A glycine sits between a tyrosine and a pair of methionines on this target, leaving a stretch of bare backbone among bulky side chains. The target is the cellobiose-specific IIB component of a phosphotransferase system from the Terrabacteria group, and the binder is a nanobody. All structures and outcomes here are computed rather than measured, and each effect comes from comparing predicted interfaces.

Target sequence: MTKIVLVCSAGMSTSLLMNKMEEYAQTIHLDLDVVAYPIAEVNEKGQDADVVFLGPQVRFNLNKVQQAFPDKPVEAINIQDYGMMNGKNVVKHALELLEKNRG

Starting binder: QVQLQESGGGLVQPGGSLRLSCAASGFILRDYLMSWVRQAPGEGREWVSGIAPGGDVKDYADSVKGRFTIARDNVKNTLYLLMDSLKSDDTAVYYCAKLPHEDEEVPESEIHSWGQGTQVTVSS

Predicted structure:
């Protein structure tokens, strides 16, 4: 089970991206759990996440969230991937981050 | 009513430059993720460049990086694409696109708002 937490202020744009991510995960037989939460909940909801991604509206919080979770990947979502709802690339990048963080 | 109007396209020689404009109305452009997307004849749409809300973060497709610049004028509520060193492969209809704010609920078919496009033709 790979758990990805998306951090946003909420909205359909995040929900569509999650659906695209789940579609790709199914094609590569990845057991994926992806859930979006408001930025206010990140310290609680990010505890169990393998990767935390921030949406564009909350991007300015990146350093603070990284400090809250120094032992796991925390990044802002790539603008192109978010803009095109490219869930495939978001999942691929998450897997790359997990490989680099394996130890 | 959200409206996007692209302009500034035209016929240009290889190595030339153009500035595309996207006049926006019905929303405050700086509050949204905005993108330029292009479509060559017989091909799907290709993402070219994007600018995050607030305007400090910009990104570009590898095919245009170093040649194109996305910019925004918040006073005029207008998005720009400055294109330099144009190549024949850049020939396409260029569209500006608006994604909804994260707090907005829209059907998937309406996730992107598009302009009508402006034709760029690079021909020697």
């Amino acid at each position: 089970m790979t758990k990805i937490v998306l951090v946003c202020s909420a909205g359909m744009s995040t929900s569509l991206l999650m659906n695209k991510m789940e579609e790709y995960a199914q094609t590569i037989h990845l057991d994926l759990d992806v859930v979006a939460y408001p930025i206010a909940e990140v310290n609680e909801k990010g505890q169990d996440a393998d990767v935390v991604f921030l949406g564009p509206q909350v991007r300015f919080n990146l350093n603070k969230v990284q400090q809250a979770f120094p032992d796991k990947p925390v990044e802002a979502i790539n603008i192109q991937d978010y803009g095109m709802m490219n869930g495939k690339n978001v999942v691929k990048h998450a897997l790359e981050l997990l490989e680099k963080n394996r130890g | 009513q959200v409206q996007l109007q692209e302009s500034g396209g035209g016929l240009v020689q290889p190595g030339g430059s153009l500035r595309l404009s996207c006049a926006a109305s019905g929303f405050i452009l700086r509050d949204y993720l905005m993108s330029w997307v292009r479509q060559a004849p017989g091909e799907g749409r290709e993402w070219v460049s994007g600018i995050a809300p607030g305007g400090d973060v910009k990104d570009y497709a590898d095919s245009v990086k170093g040649r194109f610049t996305i910019a925004r004028d918040n006073v005029k509520n207008t998005l720009y694409l400055l294109m330099d060193s144009l190549k024949s492969d850049d020939t396409a209809v260029y569209y500006c696109a608006k994604l909804p704010h994260e707090d907005e609920e829209v059907p998937e078919s309406e996730i992107h708002s598009w302009g009508q496009g402006t034709q760029v033709t690079v021909s020697s």

Numbering runs sequentially along each chain and follows no antibody scheme. Each trial alters the incumbent, the best binder so far.

## Trial 1: D59M and H112I

Binder D59 hydrogen-bonds to target N78 and rests on I79, while binder H112 bonds to the target's G83 backbone. Predicted affinity falls. The variant cannot be placed reliably, though losing two polar side chains is a plausible cause.

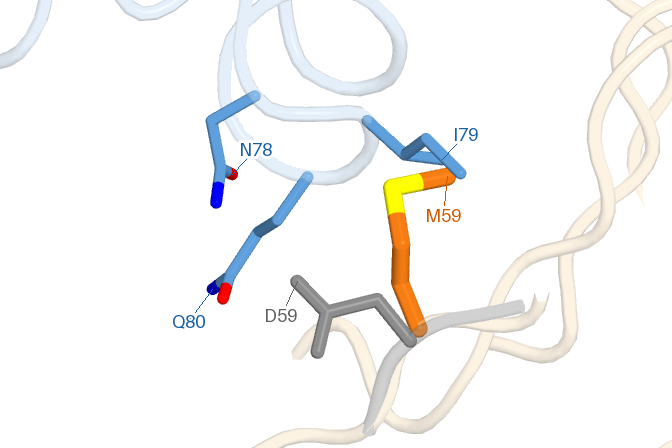
D59M laid onto the incumbent's pose near target N78, I79 and Q80, with the old side chain gray, the new one orange and target residues blue. Each close-up shows one of several predicted models, with close polar atoms joined by dashes; a bond that most other predictions lack is treated as absent in the text.

## Trial 2: A52V and V57L

In CDR2, A52 grazes target I79, and V57 lies against target R59 and I79. Predicted affinity rises, making this the incumbent. The pose shifts: both new side chains reach target P56, and framework V37 and W47 gain target M84 and I79, respectively. Fuller hydrophobic packing probably outweighs the loss of some CDR3 hydrogen bonds.

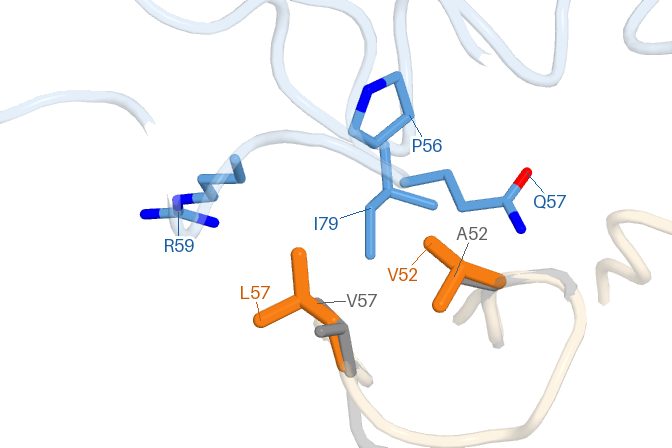
A52V and V57L near target P56, Q57, R59 and I79, with the old binder laid onto the new pose.

## Trial 3: P100T and H101Y

In CDR3, P100 brushes target S13 and L16, and H101 meets target G11. The pair lowers predicted affinity. With no dependable pose, contacts cannot explain why.

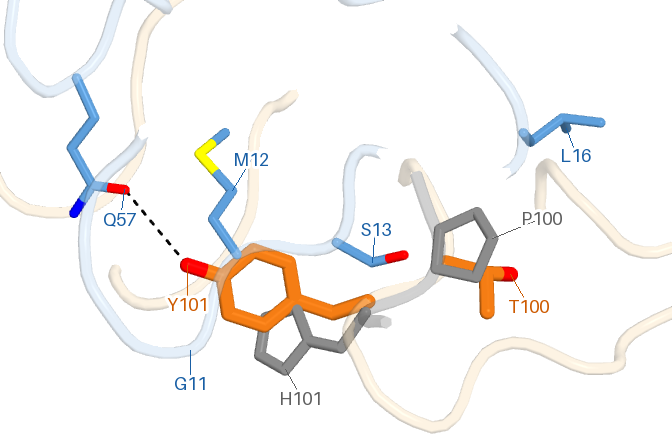
P100T and H101Y near target G11, M12, S13 and L16.

## Trial 4: V52I and L57Q

Binder V52 and L57 both touch target P56 and I79, with L57 also reaching target R59. Predicted affinity drops. In a shifted pose, I52 retains only target I79 and the new glutamine only target R59, suggesting that uncovering this hydrophobic patch is costly.

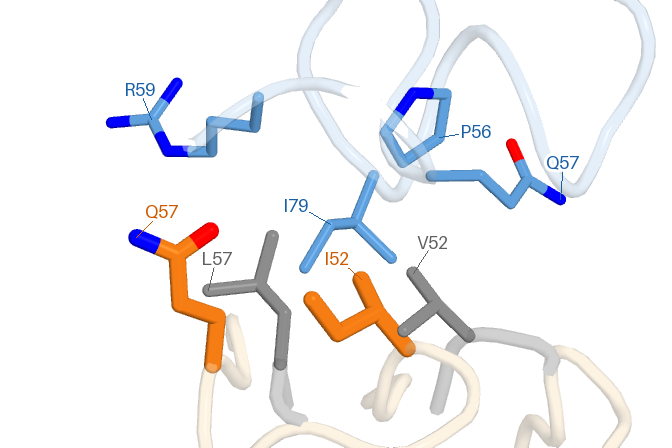
V52I and L57Q beside target P56, Q57, R59 and I79.

## Trial 5: I51T and G55T

Binder I51 scarcely reaches target I79, and G55 has no lasting contact. Predicted affinity rises, and both substitutions are kept. Binder T55 and V52 now lean on target Q57, and the backbone of binder P53 hydrogen-bonds to it. A closer fit around that glutamine may explain the gain, although neither threonine is tested alone.

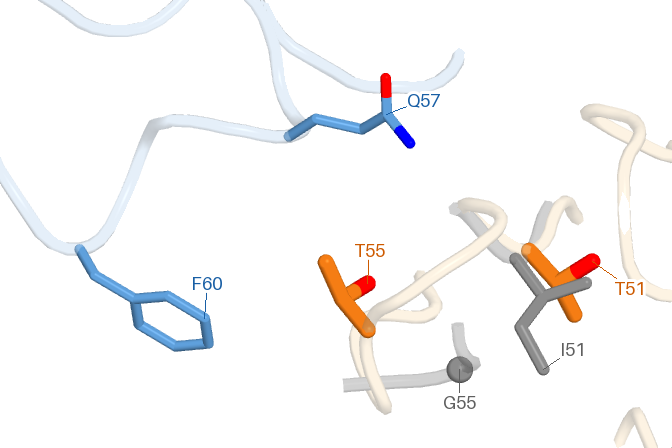
I51T and G55T with target Q57 and F60.

## Trial 6: P53Y and E108Y

Binder P53 makes that backbone bond to target Q57, while E108 forms a salt bridge with target K20 near the like-charged E23. Predicted affinity falls steeply. No reliable pose emerges; perhaps one or both aromatic rings cannot be accommodated.

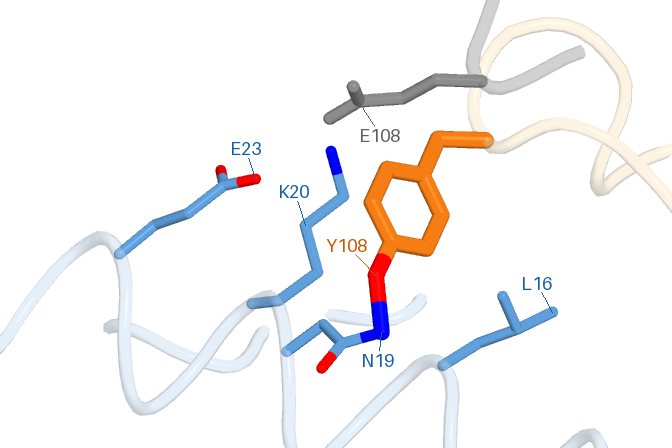
E108Y near target L16, N19, K20 and E23.

## Trial 7: L33F and H101S

Binder L33 and H101 each rest against a target glycine, G83 and G11 respectively. The result is lower predicted affinity. F33 adds target M12, I79 and Y82, but S101 only skims its surroundings, and binder P100 loses a backbone bond to target S13. The losses in CDR3 may outweigh the ring's extra contacts.

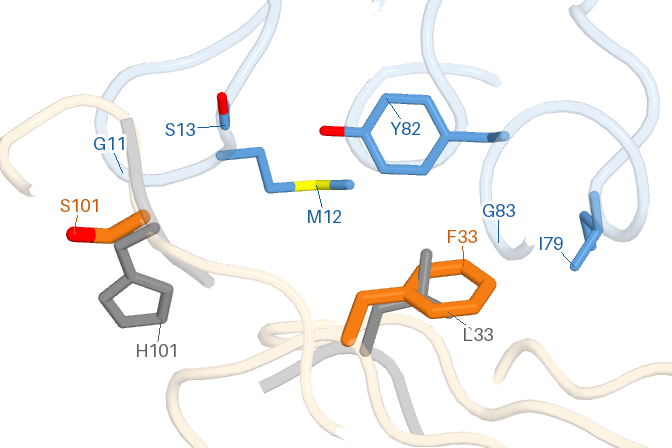
L33F and H101S among target G11, M12, I79, Y82 and G83.

## Trial 8: V52L and E102P

Binder V52 contacts target P56, Q57 and I79. Binder E102 hydrogen-bonds to the backbone of target G11, T14 and S15, and to the S15 side chain. A large fall in predicted affinity follows, and the pose is uncertain. Proline has neither a carboxylate nor a backbone NH, so it probably disrupts this network, though L52 may also contribute.

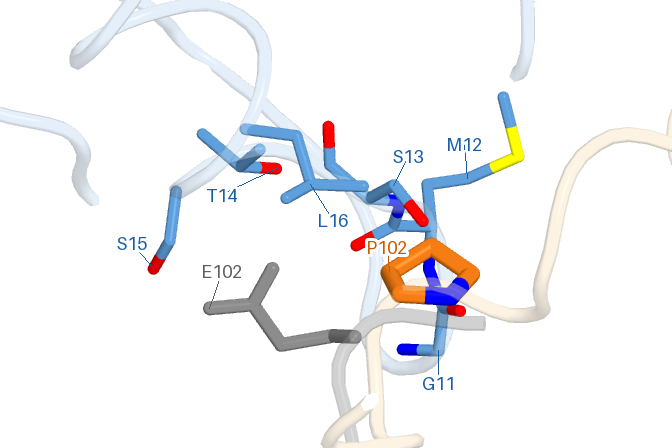
E102P laid onto the incumbent's pose beside target G11 through L16.

## Trial 9: E102L and E108D

Binder E102 holds the same network, and E108 pairs with target K20. Predicted affinity declines. The binder shifts, putting L102 against target L6, C8, L17 and Y82, while the shorter D108 finds no steady partner. The new hydrophobic contacts apparently fail to repay the lost polar ones.

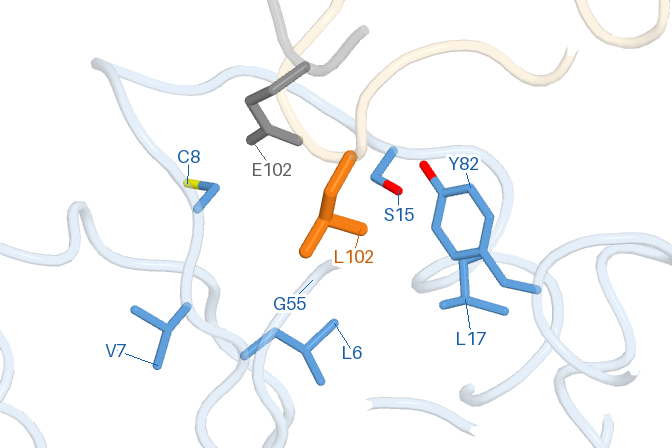
E102L near target L6, C8, L17 and Y82, with the old binder laid onto the new pose.

## Trial 10: V52L and L57V

Binder V52 sits among target P56, Q57 and I79, and L57 lies along target R59. Swapping them sends predicted affinity sharply down. V57 keeps its partner, but L52 loses target Q57, as does the backbone of binder P53. Leucine may fit position 52 poorly, consistent with trial 8.

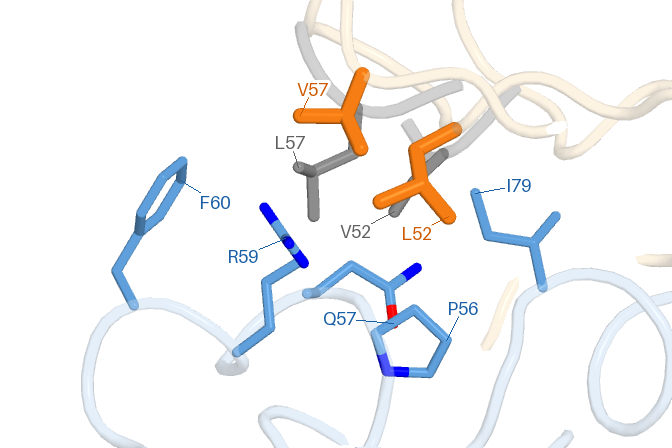
V52L and L57V against target P56, Q57, R59 and I79.

## Trial 11: L33I and H101S

The incumbent's L33 touches target G83, and its H101 touches target G11. Predicted affinity falls markedly. I33 moves to target Y82, the S101 backbone bonds to target S13, and binder P53 loses its bond to target Q57. These exchanges do not readily explain so large a drop.

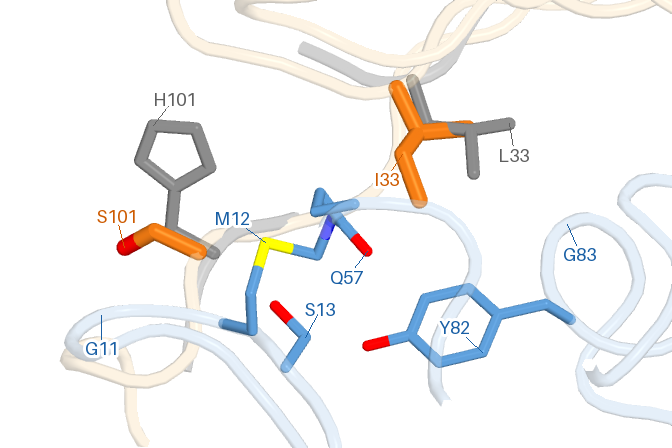
L33I and H101S near target G11, S13, Y82 and G83.

## Trial 12: E108Q and I111P

Binder E108 is close to both target K20 and E23, while I111 only grazes target L16, K20 and M85. Predicted affinity rises strongly, and the variant becomes the incumbent. Q108 bonds to target K20 through its own backbone, P111 settles on target L16, and binder L99 gains target G83. Glutamine may relieve repulsion from target E23 while proline steadies the loop, but their contributions cannot be separated.

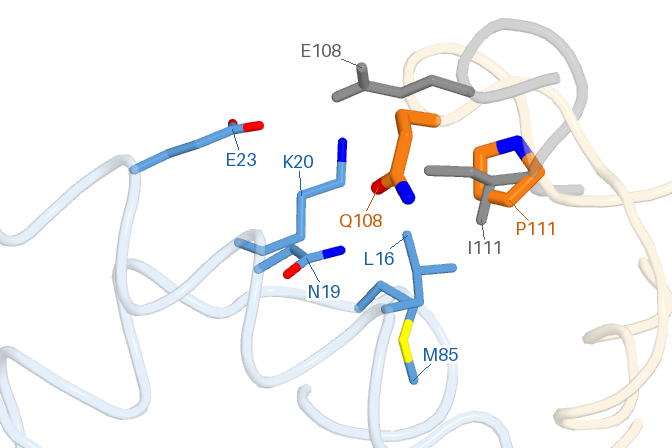
E108Q and I111P with target L16, K20, E23 and M85.

## Trial 13: V52P and Q108E

Binder V52 touches target P56, Q57 and I79, and the Q108 backbone bonds to target K20. Predicted affinity goes down. P52 lacks the contact with target Q57, and E108 keeps the backbone bond but returns negative charge near target E23. Either could be responsible.

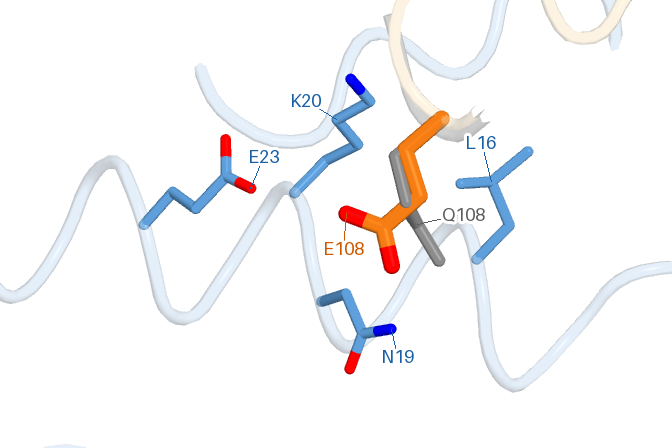
Q108E beside target L16, N19, K20 and E23.

## Trial 14: P53E and P100G

These binder prolines bond through their backbones to target Q57 and S13, respectively. Replacing them cuts predicted affinity heavily. E53 still bonds to target Q57, but G100 loses its bond, and binder H101 and E102 give up interactions with target G11. A more flexible CDR3 is one likely cause.

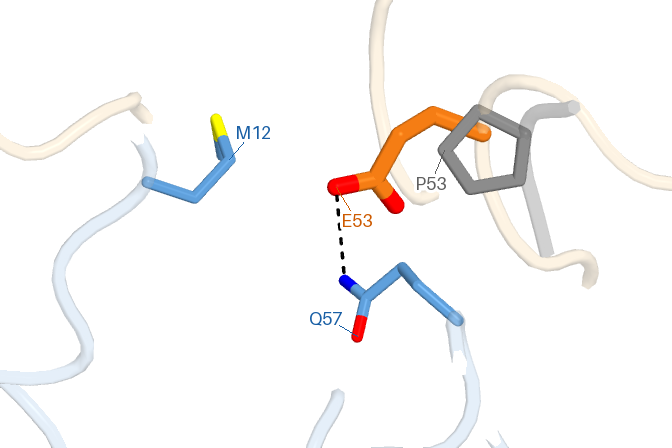
P53E near target M12 and Q57.

## Trial 15: Q108E and H112F

Binder Q108 bonds to target K20, while H112 bonds to the target's G83 backbone and touches M84. Predicted affinity falls. F112 spreads over target G83, M84 and M85 but cannot make the hydrogen bond, and E108 hardly reaches target K20. Lost bonds or the restored charge could account for this.

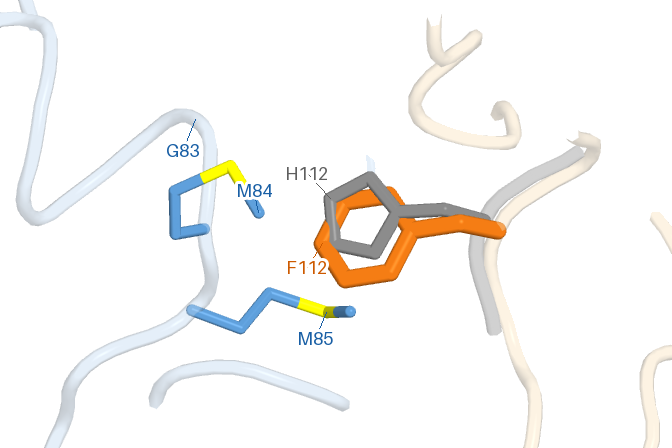
H112F against target G83, M84 and M85.

## Trial 16: L99Q and H101N

Binder L99 nestles against target Y82, G83 and M85, and H101 against target G11. The variant has lower predicted affinity. Q99 bonds to the target's Y82 backbone and N101 keeps target G11, but binder P100 loses its bond to target S13. The patch may prefer a nonpolar side chain at binder position 99.

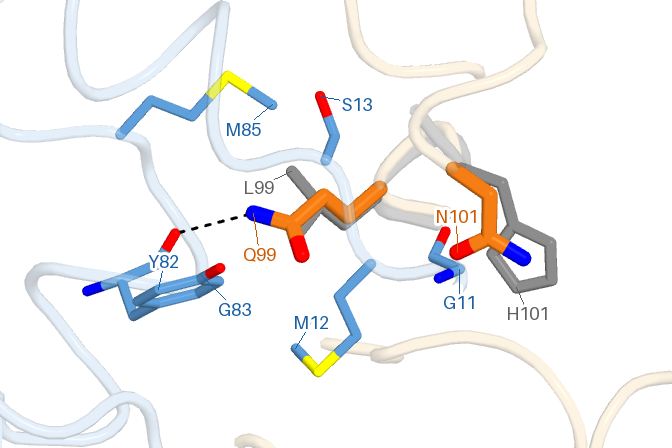
L99Q and H101N near target G11, S13, Y82, G83 and M85.

## Trial 17: L33M and P100S

Binder L33 meets target G83, and the P100 backbone bonds to target S13. Predicted affinity drops substantially. M33 adds target Y82 and S100 preserves the bond, yet binder E102 comes away from target G11. As in trial 14, proline may help position the residues that follow it.

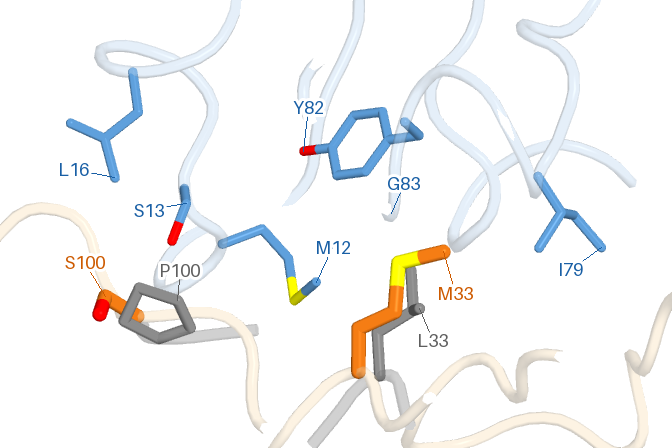
L33M and P100S with target S13, L16, Y82 and G83.

## The resulting design

The best design overall comes from trial 12. It carries I51T, A52V, G55T, V57L, E108Q and I111P, and its predicted affinity is far above that of the start.

Final binder: QVQLQESGGGLVQPGGSLRLSCAASGFILRDYLMSWVRQAPGEGREWVSGTVPGTDLKDYADSVKGRFTIARDNVKNTLYLLMDSLKSDDTAVYYCAKLPHEDEEVPQSEPHSWGQGTQVTVSS

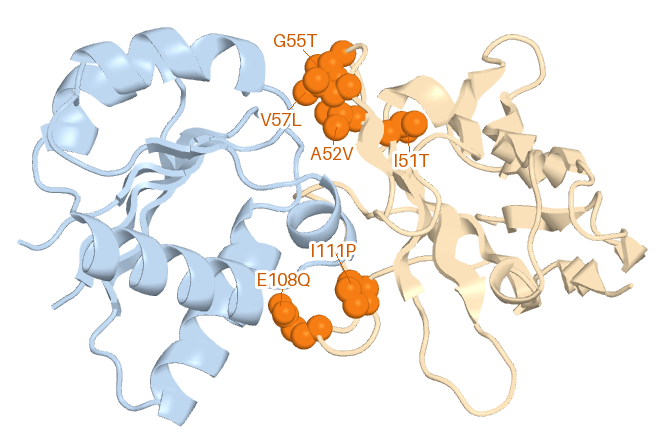
The whole final complex, with the target pale blue, the binder pale orange and side chains that differ from the start as orange spheres.

## What this target wants

Every substitution comes paired with another, so preferences at single positions remain inferences. In CDR2, the predictions favor a compact valine at 52 against target P56, Q57 and I79, supported by proline at 53, leucine at 57 and threonines at 51 and 55. Over the target's stretch from Y82 to M85, they favor hydrophobic cover from binder L33, V37, W47 and L99, with H112 hydrogen-bonding to the exposed backbone of target G83.

In CDR3, they favor P100, H101 and E102 along target G11 to S15, with the glutamate supplying a network of hydrogen bonds. Neutral Q108 is favored near target K20 and E23, together with P111 on target L16.

The predictions argue against larger side chains at binder position 52, an acid at 108, replacing the prolines at 53 and 100, and trading the hydrogen bonds of E102 or H112 for extra hydrophobic contact.